Designing a minibinder against UPF0297 protein DSY2420

The target is the bacterial UPF0297 protein DSY2420, or possibly one domain of it. Its binding site spans helices and adjoining loops, and a 78-residue minibinder meets it mainly through the strands of a sheet.

Target sequence: MDRLEHTMMFKSQGGDVSPQEILQQVYVALEEKGYDPINQLVGYLMSGDPVYITSHNQARSLIRKLERYELLEELVRSYLQEK

Starting binder sequence: SVREIARRVARELGLKAIEEDDFVQLQSSDGNVNVVFALDPDTGELLKIYFAKNKRFEVIEGDGAEEQIAKVAERIRQ

Modelled complex:
Amino acid sequence: MDRLEHTMMFKSQGGDVSPQEILQQVYVALEEKGYDPINQLVGYLMSGDPVYITSHNQARSLIRKLERYELLEELVRSYLQEK
Amino acid sequence: SVREIARRVARELGLKAIEEDDFVQLQSSDGNVNVVFALDPDTGELLKIYFAKNKRFEVIEGDGAEEQIAKVAERIRQ
């Protein structure tokens, strides 16, 4: 699969950022700040409190664009689609 | 202050403290204990305590910070 085509497809949708892309950016931001990204994301999912998500690279603002229901749905669907 | 008390709890119980403007997070070295003291960044007031141990999660309730923090110490020892 061509990574350039995948990137261009997201950008051709204007500023519409997918849940997967938001999660990836938040994960990187948490990692850069020295957090365990899985621990912080799980804490966020369990609590609903954005305190778990660093403000670094605007990650807290990014995660707020997703409803927790949307995020959970994406994760469950994605996990169950893998063999 | 709540932040100073959280630091003392970390020292007494051998937990790592991670601090930001709006929280103090205490973690055990094995990753089984994770406690977040969510704070008002302007006043330092304790807003909530999120407690996780052994894959179980809860919000610590109580009448004021002293009671909530005492519950944290108790839960960690259990």

All structures and effects on binding here are a model's presumably reasonable guesses, not measurements.

The first mutant is Asp22→Phe + Gln27→Phe. The binder's Asp22, in a loop, rests against target Val51 and forms a salt bridge with Arg60, while Gln27, on strand 2, only grazes target Asn39 and Gln40. The pair is predicted to diminish binding greatly. No reliable pose emerges, and although the lost charge pair is a plausible cause, either swap could be responsible.

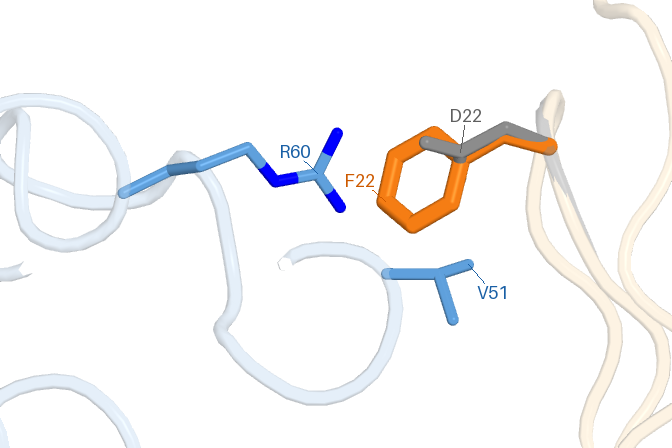
Asp22→Phe overlaid on the earlier pose near target Val51 and Arg60, with the old side chain gray, the new one orange and target residues blue. Each close-up shows one of several predicted models, with close polar atoms joined by dashes; the description keeps to bonds found in a majority of the models.

Next comes Phe23→Lys + Gln68→Glu. Phe23, on strand 2, lies against target Tyr35 and Val51, and Gln68, in helix 2, has no lasting contact. This mutant is predicted to boost binding greatly and becomes the best design so far. Lys23 keeps both packing contacts and adds hydrogen bonds to Tyr35 and the Val51 backbone, while Glu68 stays out of the interface. Elsewhere, binder Lys16 gains a bond to the target's Gly34 backbone, and binder Asn34 loses one to Asn39. Lysine probably fits because its long stem packs while its tip donates hydrogen bonds, though the two swaps are not separated here.

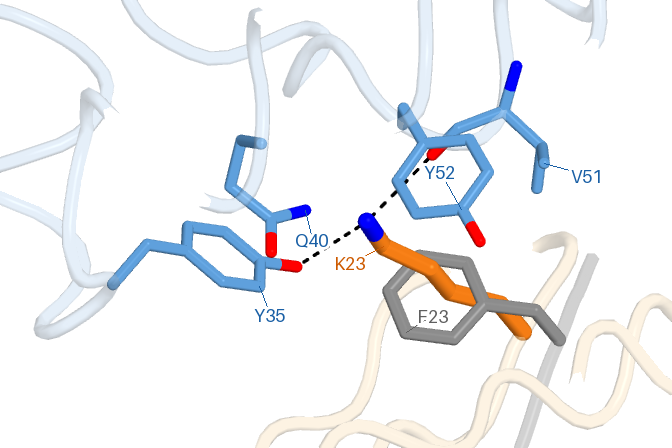
Phe23→Lys beside target Tyr35, Gln40, Val51 and Tyr52.

Ala65→Leu alters a helix 2 residue with no persistent target contact. Predicted binding is essentially unchanged, and the swap is dropped. Leucine finds no partner on the target either.

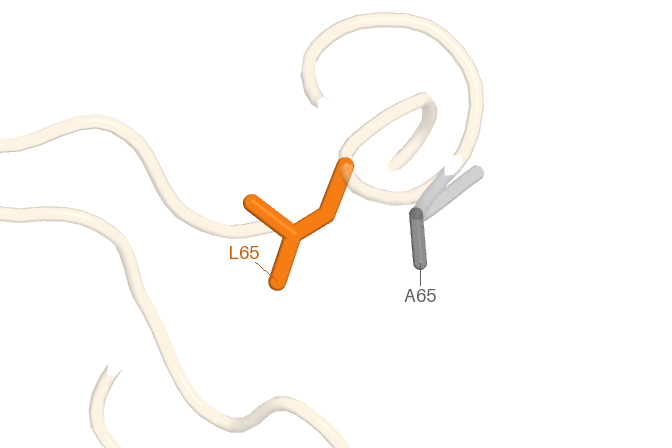
Ala65→Leu, with no target residue near enough to draw.

In Glu20→Trp + Phe57→Met, both positions touch the target. Glu20, on strand 1, hydrogen-bonds to target Tyr35, Thr54 and Ser55 and leans on Lys33. Phe57, on strand 5, covers target Met46, Ser47 and Tyr52. The swaps are predicted to destabilize the complex severely. Without a dependable pose, loss of the glutamate's bonds is only a suspected cause.

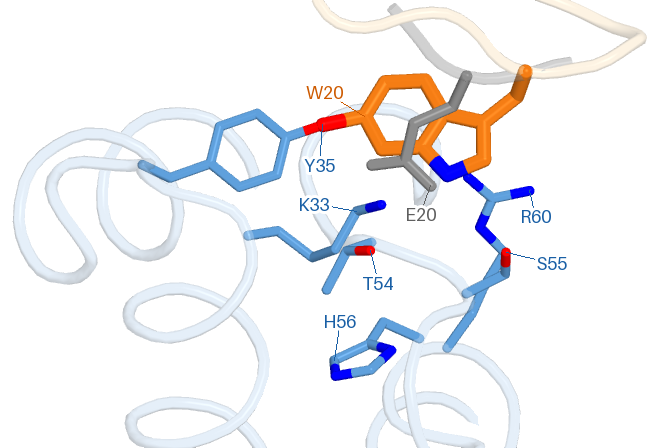
Glu20→Trp among target Lys33, Tyr35, Thr54 and Ser55.

Gln25→Asn shortens a strand 2 side chain that touches target Tyr35 and hydrogen-bonds to Gln40. It is predicted to stabilize the complex and is carried forward. Asn25 keeps both contacts, and new hydrogen bonds join binder Lys23 to the Tyr52 backbone, binder Gln27 to the Gly34 backbone, and the binder's Gly31 backbone to Asn39. A few packing contacts go, but the shorter amide may let the sheet settle closer.

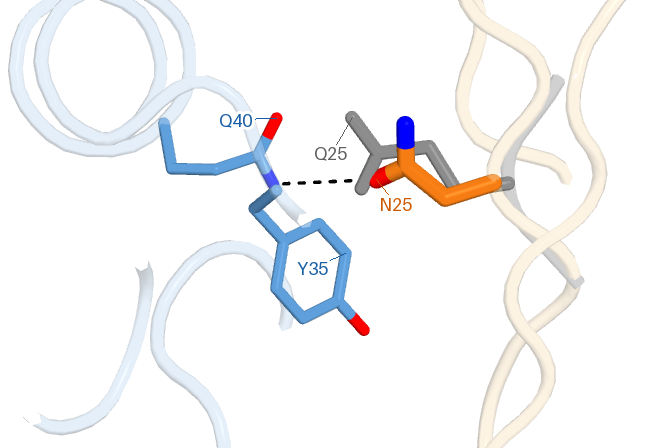
Gln25→Asn next to target Tyr35 and Gln40.

Asn34→Ser + Ala38→Lys changes strand 3, where Asn34 touches target Asn39 and bonds to Gln40, and Ala38 sits against target Val51. Predicted binding is sharply diminished, and no convincing pose is found. Serine may be too short to reach Gln40, or lysine too large for alanine's space.

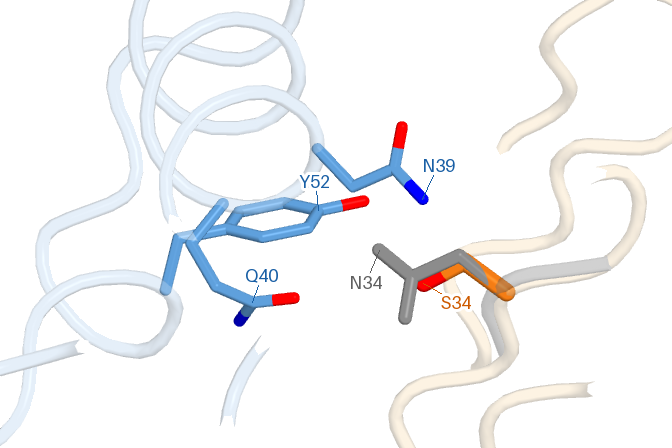
Asn34→Ser overlaid on the earlier pose near target Asn39, Gln40 and Tyr52.

Glu20→Trp now appears alone, replacing the carboxylate bonded to target Tyr35, Thr54 and Ser55. It is predicted to destabilize the complex greatly. Tryptophan touches Lys33 and bonds to Tyr35 but loses Thr54 and Ser55, suggesting that bulk cannot replace a group that accepts several hydrogen bonds.

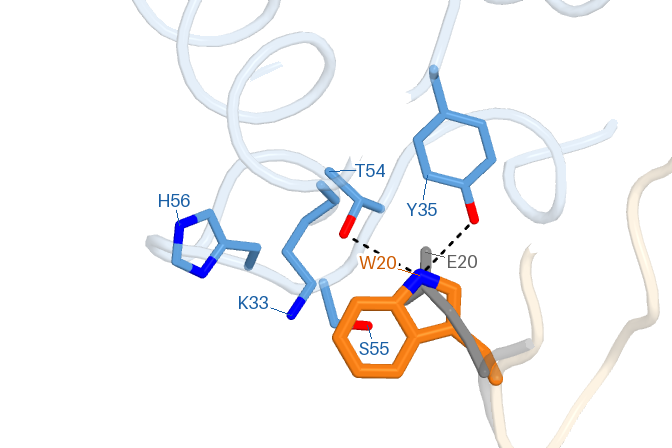
Glu20→Trp with target Lys33, Tyr35, Thr54, Ser55 and His56.

Consider Ile18→Phe + Tyr50→Val. Ile18, on strand 1, contacts target Gly34 and Tyr35. Tyr50, on strand 4, spreads across target Ser47, Asp49, Val51 and Tyr52 and hydrogen-bonds to Asp49. Together the swaps are predicted to diminish binding steeply. Phe18 keeps its partners, but Val50 loses Ser47 and the Asp49 bond, and binder Lys16 lets go of Gly34. The missing tyrosine is a likely cause, though the larger residue at 18 may contribute.

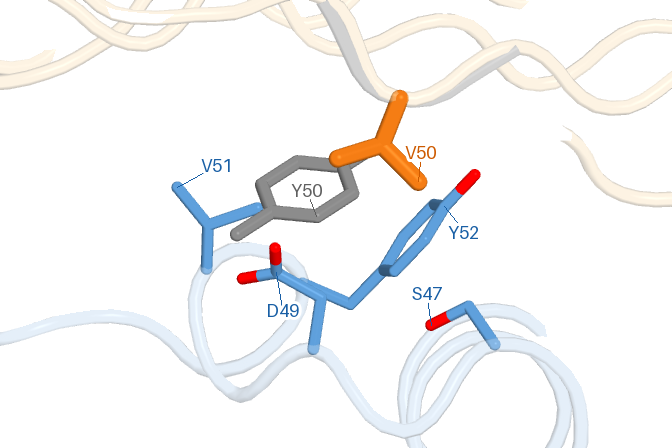
Tyr50→Val facing target Ser47, Asp49, Val51 and Tyr52.

Glu20→His + Tyr50→Asp exchanges the binder's hydrogen-bond partners for target Tyr35, Thr54 and Ser55 and for Asp49, respectively. The complex is predicted to be heavily destabilized, with no trustworthy pose. Histidine probably cannot reproduce the glutamate's bonds, and aspartate would put a like charge near Asp49.

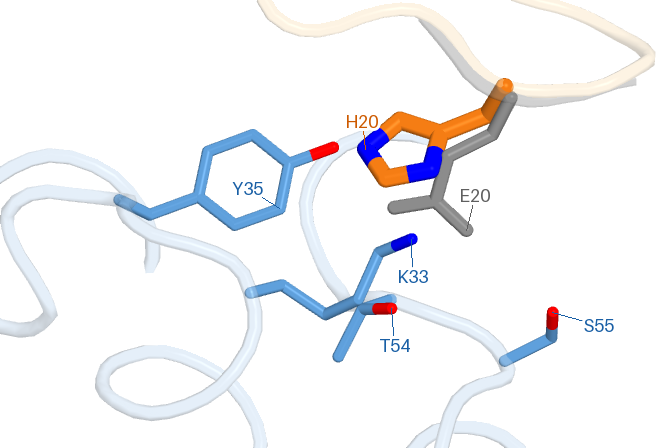
Glu20→His overlaid on the earlier pose near target Lys33, Tyr35, Thr54 and Ser55.

Glu20→Arg reverses the charge facing the hydroxyls of target Tyr35, Thr54 and Ser55. This swap is predicted to diminish binding drastically, and the binder cannot be placed with confidence. Arginine donates hydrogen bonds where the site seems to need an acceptor.

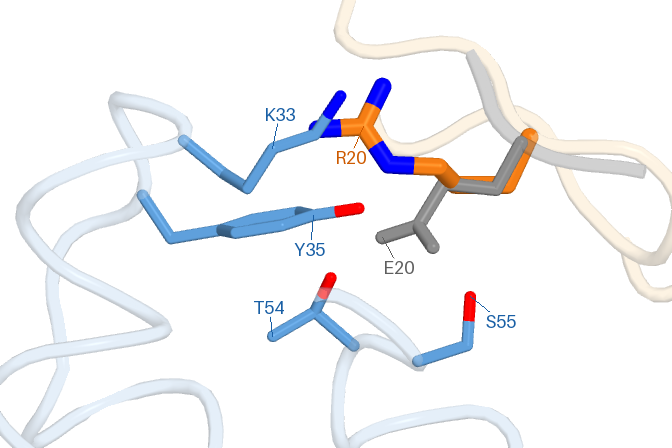
Glu20→Arg overlaid on the earlier pose beside target Lys33, Tyr35, Thr54 and Ser55.

Ile18→Met + Tyr50→Ile revisits the contacts with target Gly34 and Tyr35 and with the patch around Asp49. The prediction is a greatly destabilized complex. Met18 retains its partners, whereas Ile50 touches only Asp49 and Tyr52, without a hydrogen bond. New contacts, including a salt bridge from binder Lys48 to Asp49, apparently cannot compensate.

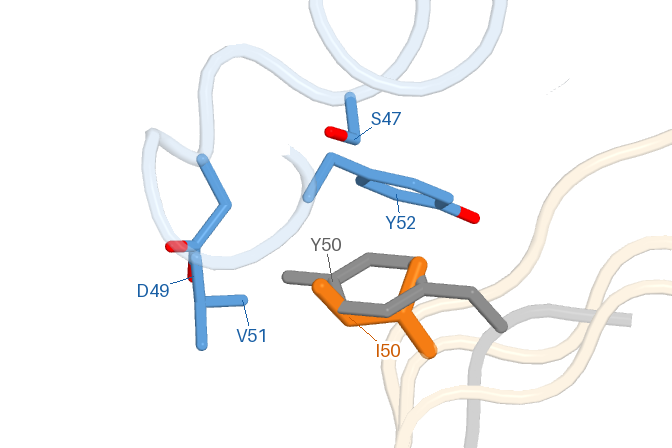
Tyr50→Ile against target Ser47, Asp49, Val51 and Tyr52.

Phe57→Tyr adds a hydroxyl to the ring lying on target Met46 and Ser47. It is predicted to leave binding about the same, so phenylalanine stays. Tyrosine makes the same contacts, and its hydroxyl gains no bond to the target.

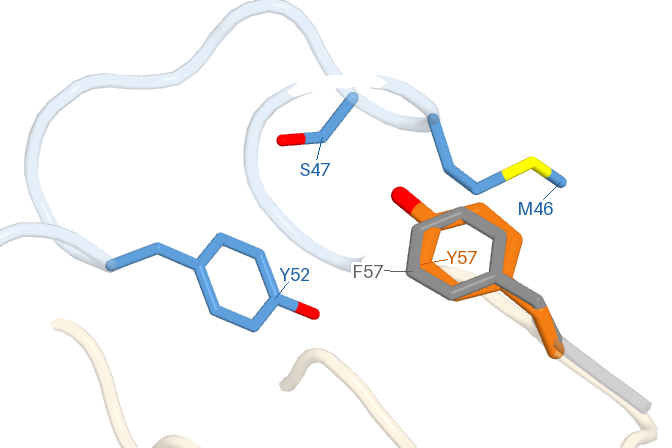
Phe57→Tyr near target Met46, Ser47 and Tyr52.

Asn34→Gln + Tyr50→His replaces residues bonded to target Gln40 and Asp49, respectively. The mutant is predicted to diminish binding, though less than the earlier Tyr50 mutants. Both bonds survive and His50 adds one to Tyr52, but these positions lose their packing against Asn39, Ser47 and Val51. Keeping a ring and the Asp49 bond may soften the loss.

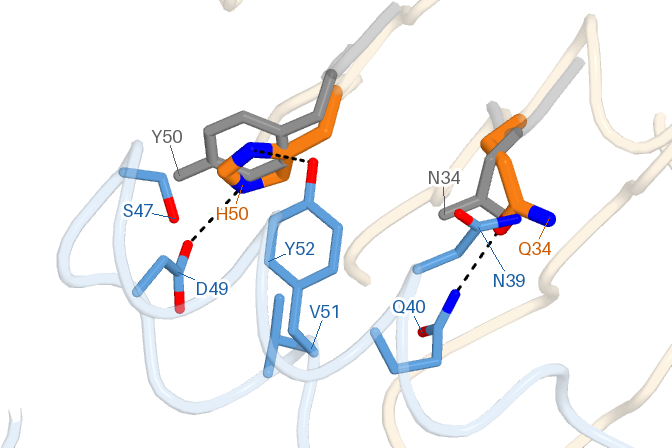
Asn34→Gln + Tyr50→His with target Asn39, Gln40, Asp49 and Tyr52.

Lys23→Phe restores the starting residue where lysine bonds to target Tyr35 and the backbones of Val51 and Tyr52. The reversal is predicted to destabilize the complex greatly. Phenylalanine still touches Tyr35 and Val51 but makes none of those bonds. Since Glu68 remains, this points to Lys23 as the source of the earlier gain.

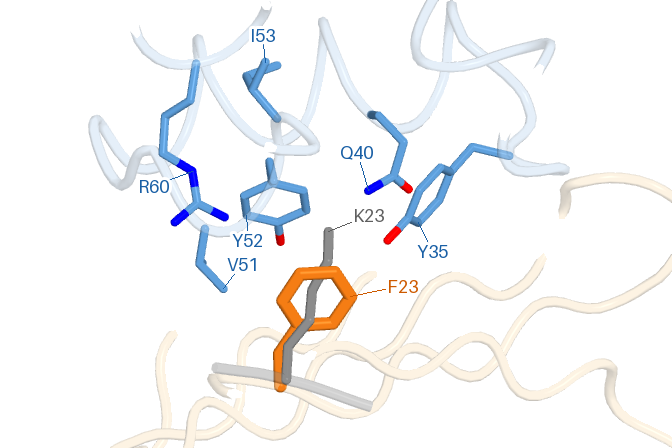
Lys23→Phe among target Tyr35, Gln40, Val51 and Tyr52.

Gln27→His replaces an amide bonded to the target's Gly34 backbone. Predicted stability hardly moves, and glutamine is retained. Histidine rests on target Tyr35 instead, perhaps an even trade.

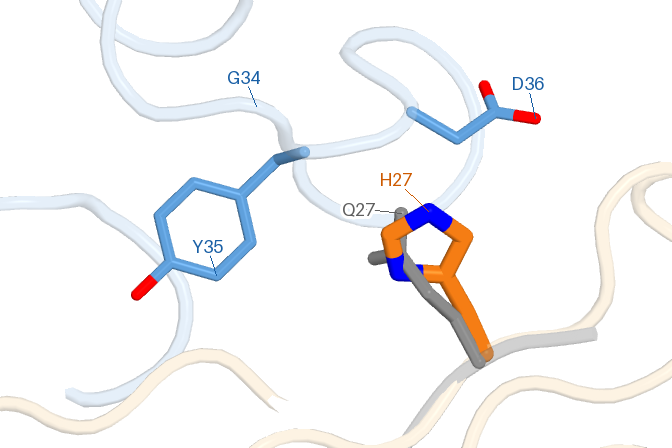
Gln27→His beside target Gly34, Tyr35 and Asp36.

In Lys23→Ala + Asn34→Leu, the outgoing lysine bonds to target Tyr35, Val51 and Tyr52, and the asparagine to Gln40. Binding is predicted to diminish sharply. Ala23 only brushes Val51 and Leu34 holds no contact, so the loss probably reflects missing bonds at one or both positions.

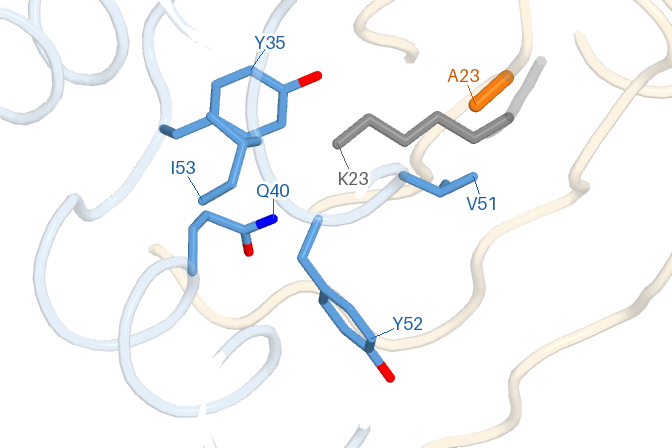
Lys23→Ala near target Tyr35, Gln40, Val51 and Tyr52.

Asp22→Ala + Lys23→Leu changes the salt-bridge partner of target Arg60 along with the lysine bonded to Tyr35, Val51 and Tyr52. These swaps are predicted to destabilize the complex severely. Ala22 scarcely reaches Val51, and Leu23 touches Val51 alone. Nonpolar contact seems a poor substitute for the charge pair and hydrogen bonds.

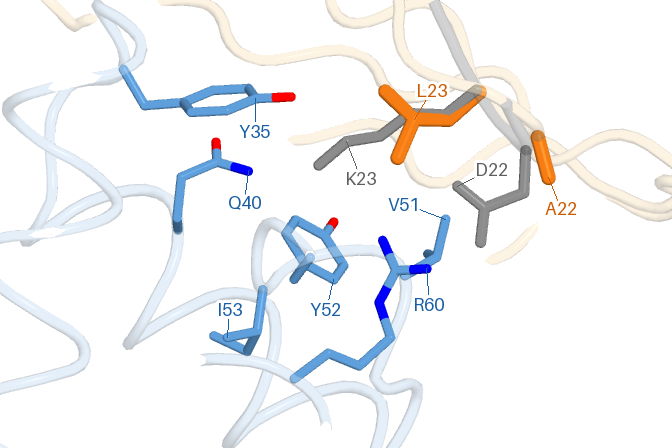
Asp22→Ala + Lys23→Leu with target Tyr35, Val51, Tyr52 and Arg60.

The best design overall carries Phe23→Lys + Gln25→Asn + Gln68→Glu. It has a confidently modelled interface and is predicted to bind far better than the start.

Final binder sequence: SVREIARRVARELGLKAIEEDDKVNLQSSDGNVNVVFALDPDTGELLKIYFAKNKRFEVIEGDGAEEEIAKVAERIRQ

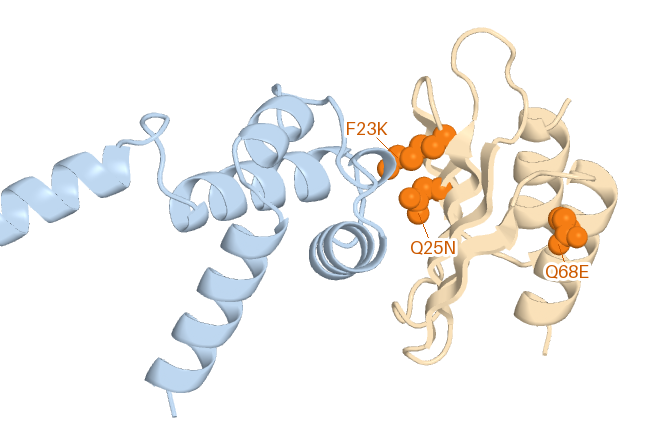
The final complex, with the target pale blue, the binder pale orange and the changed side chains as orange spheres.

The predictions favor a binder that surrounds target Tyr35 and Val51 with well-placed polar groups. The clearest needs are glutamate at binder position 20, bonding to Tyr35, Thr54 and Ser55, and lysine at 23, reaching Tyr35 and the backbones of Val51 and Tyr52. At 25, the shorter amide of asparagine is preferred opposite Gln40.

With less certainty, since the evidence comes from paired swaps, they favor tyrosine at 50 over target Asp49, aspartate at 22 beside Arg60, asparagine at 34 near Gln40, and a small residue at 38 against Val51. Binder position 57 accepts either phenylalanine or tyrosine, and 27 and 65 tolerate the swaps tried. The changes to avoid are those that trade these hydrogen bonds for hydrophobic bulk or reverse the charge at position 20.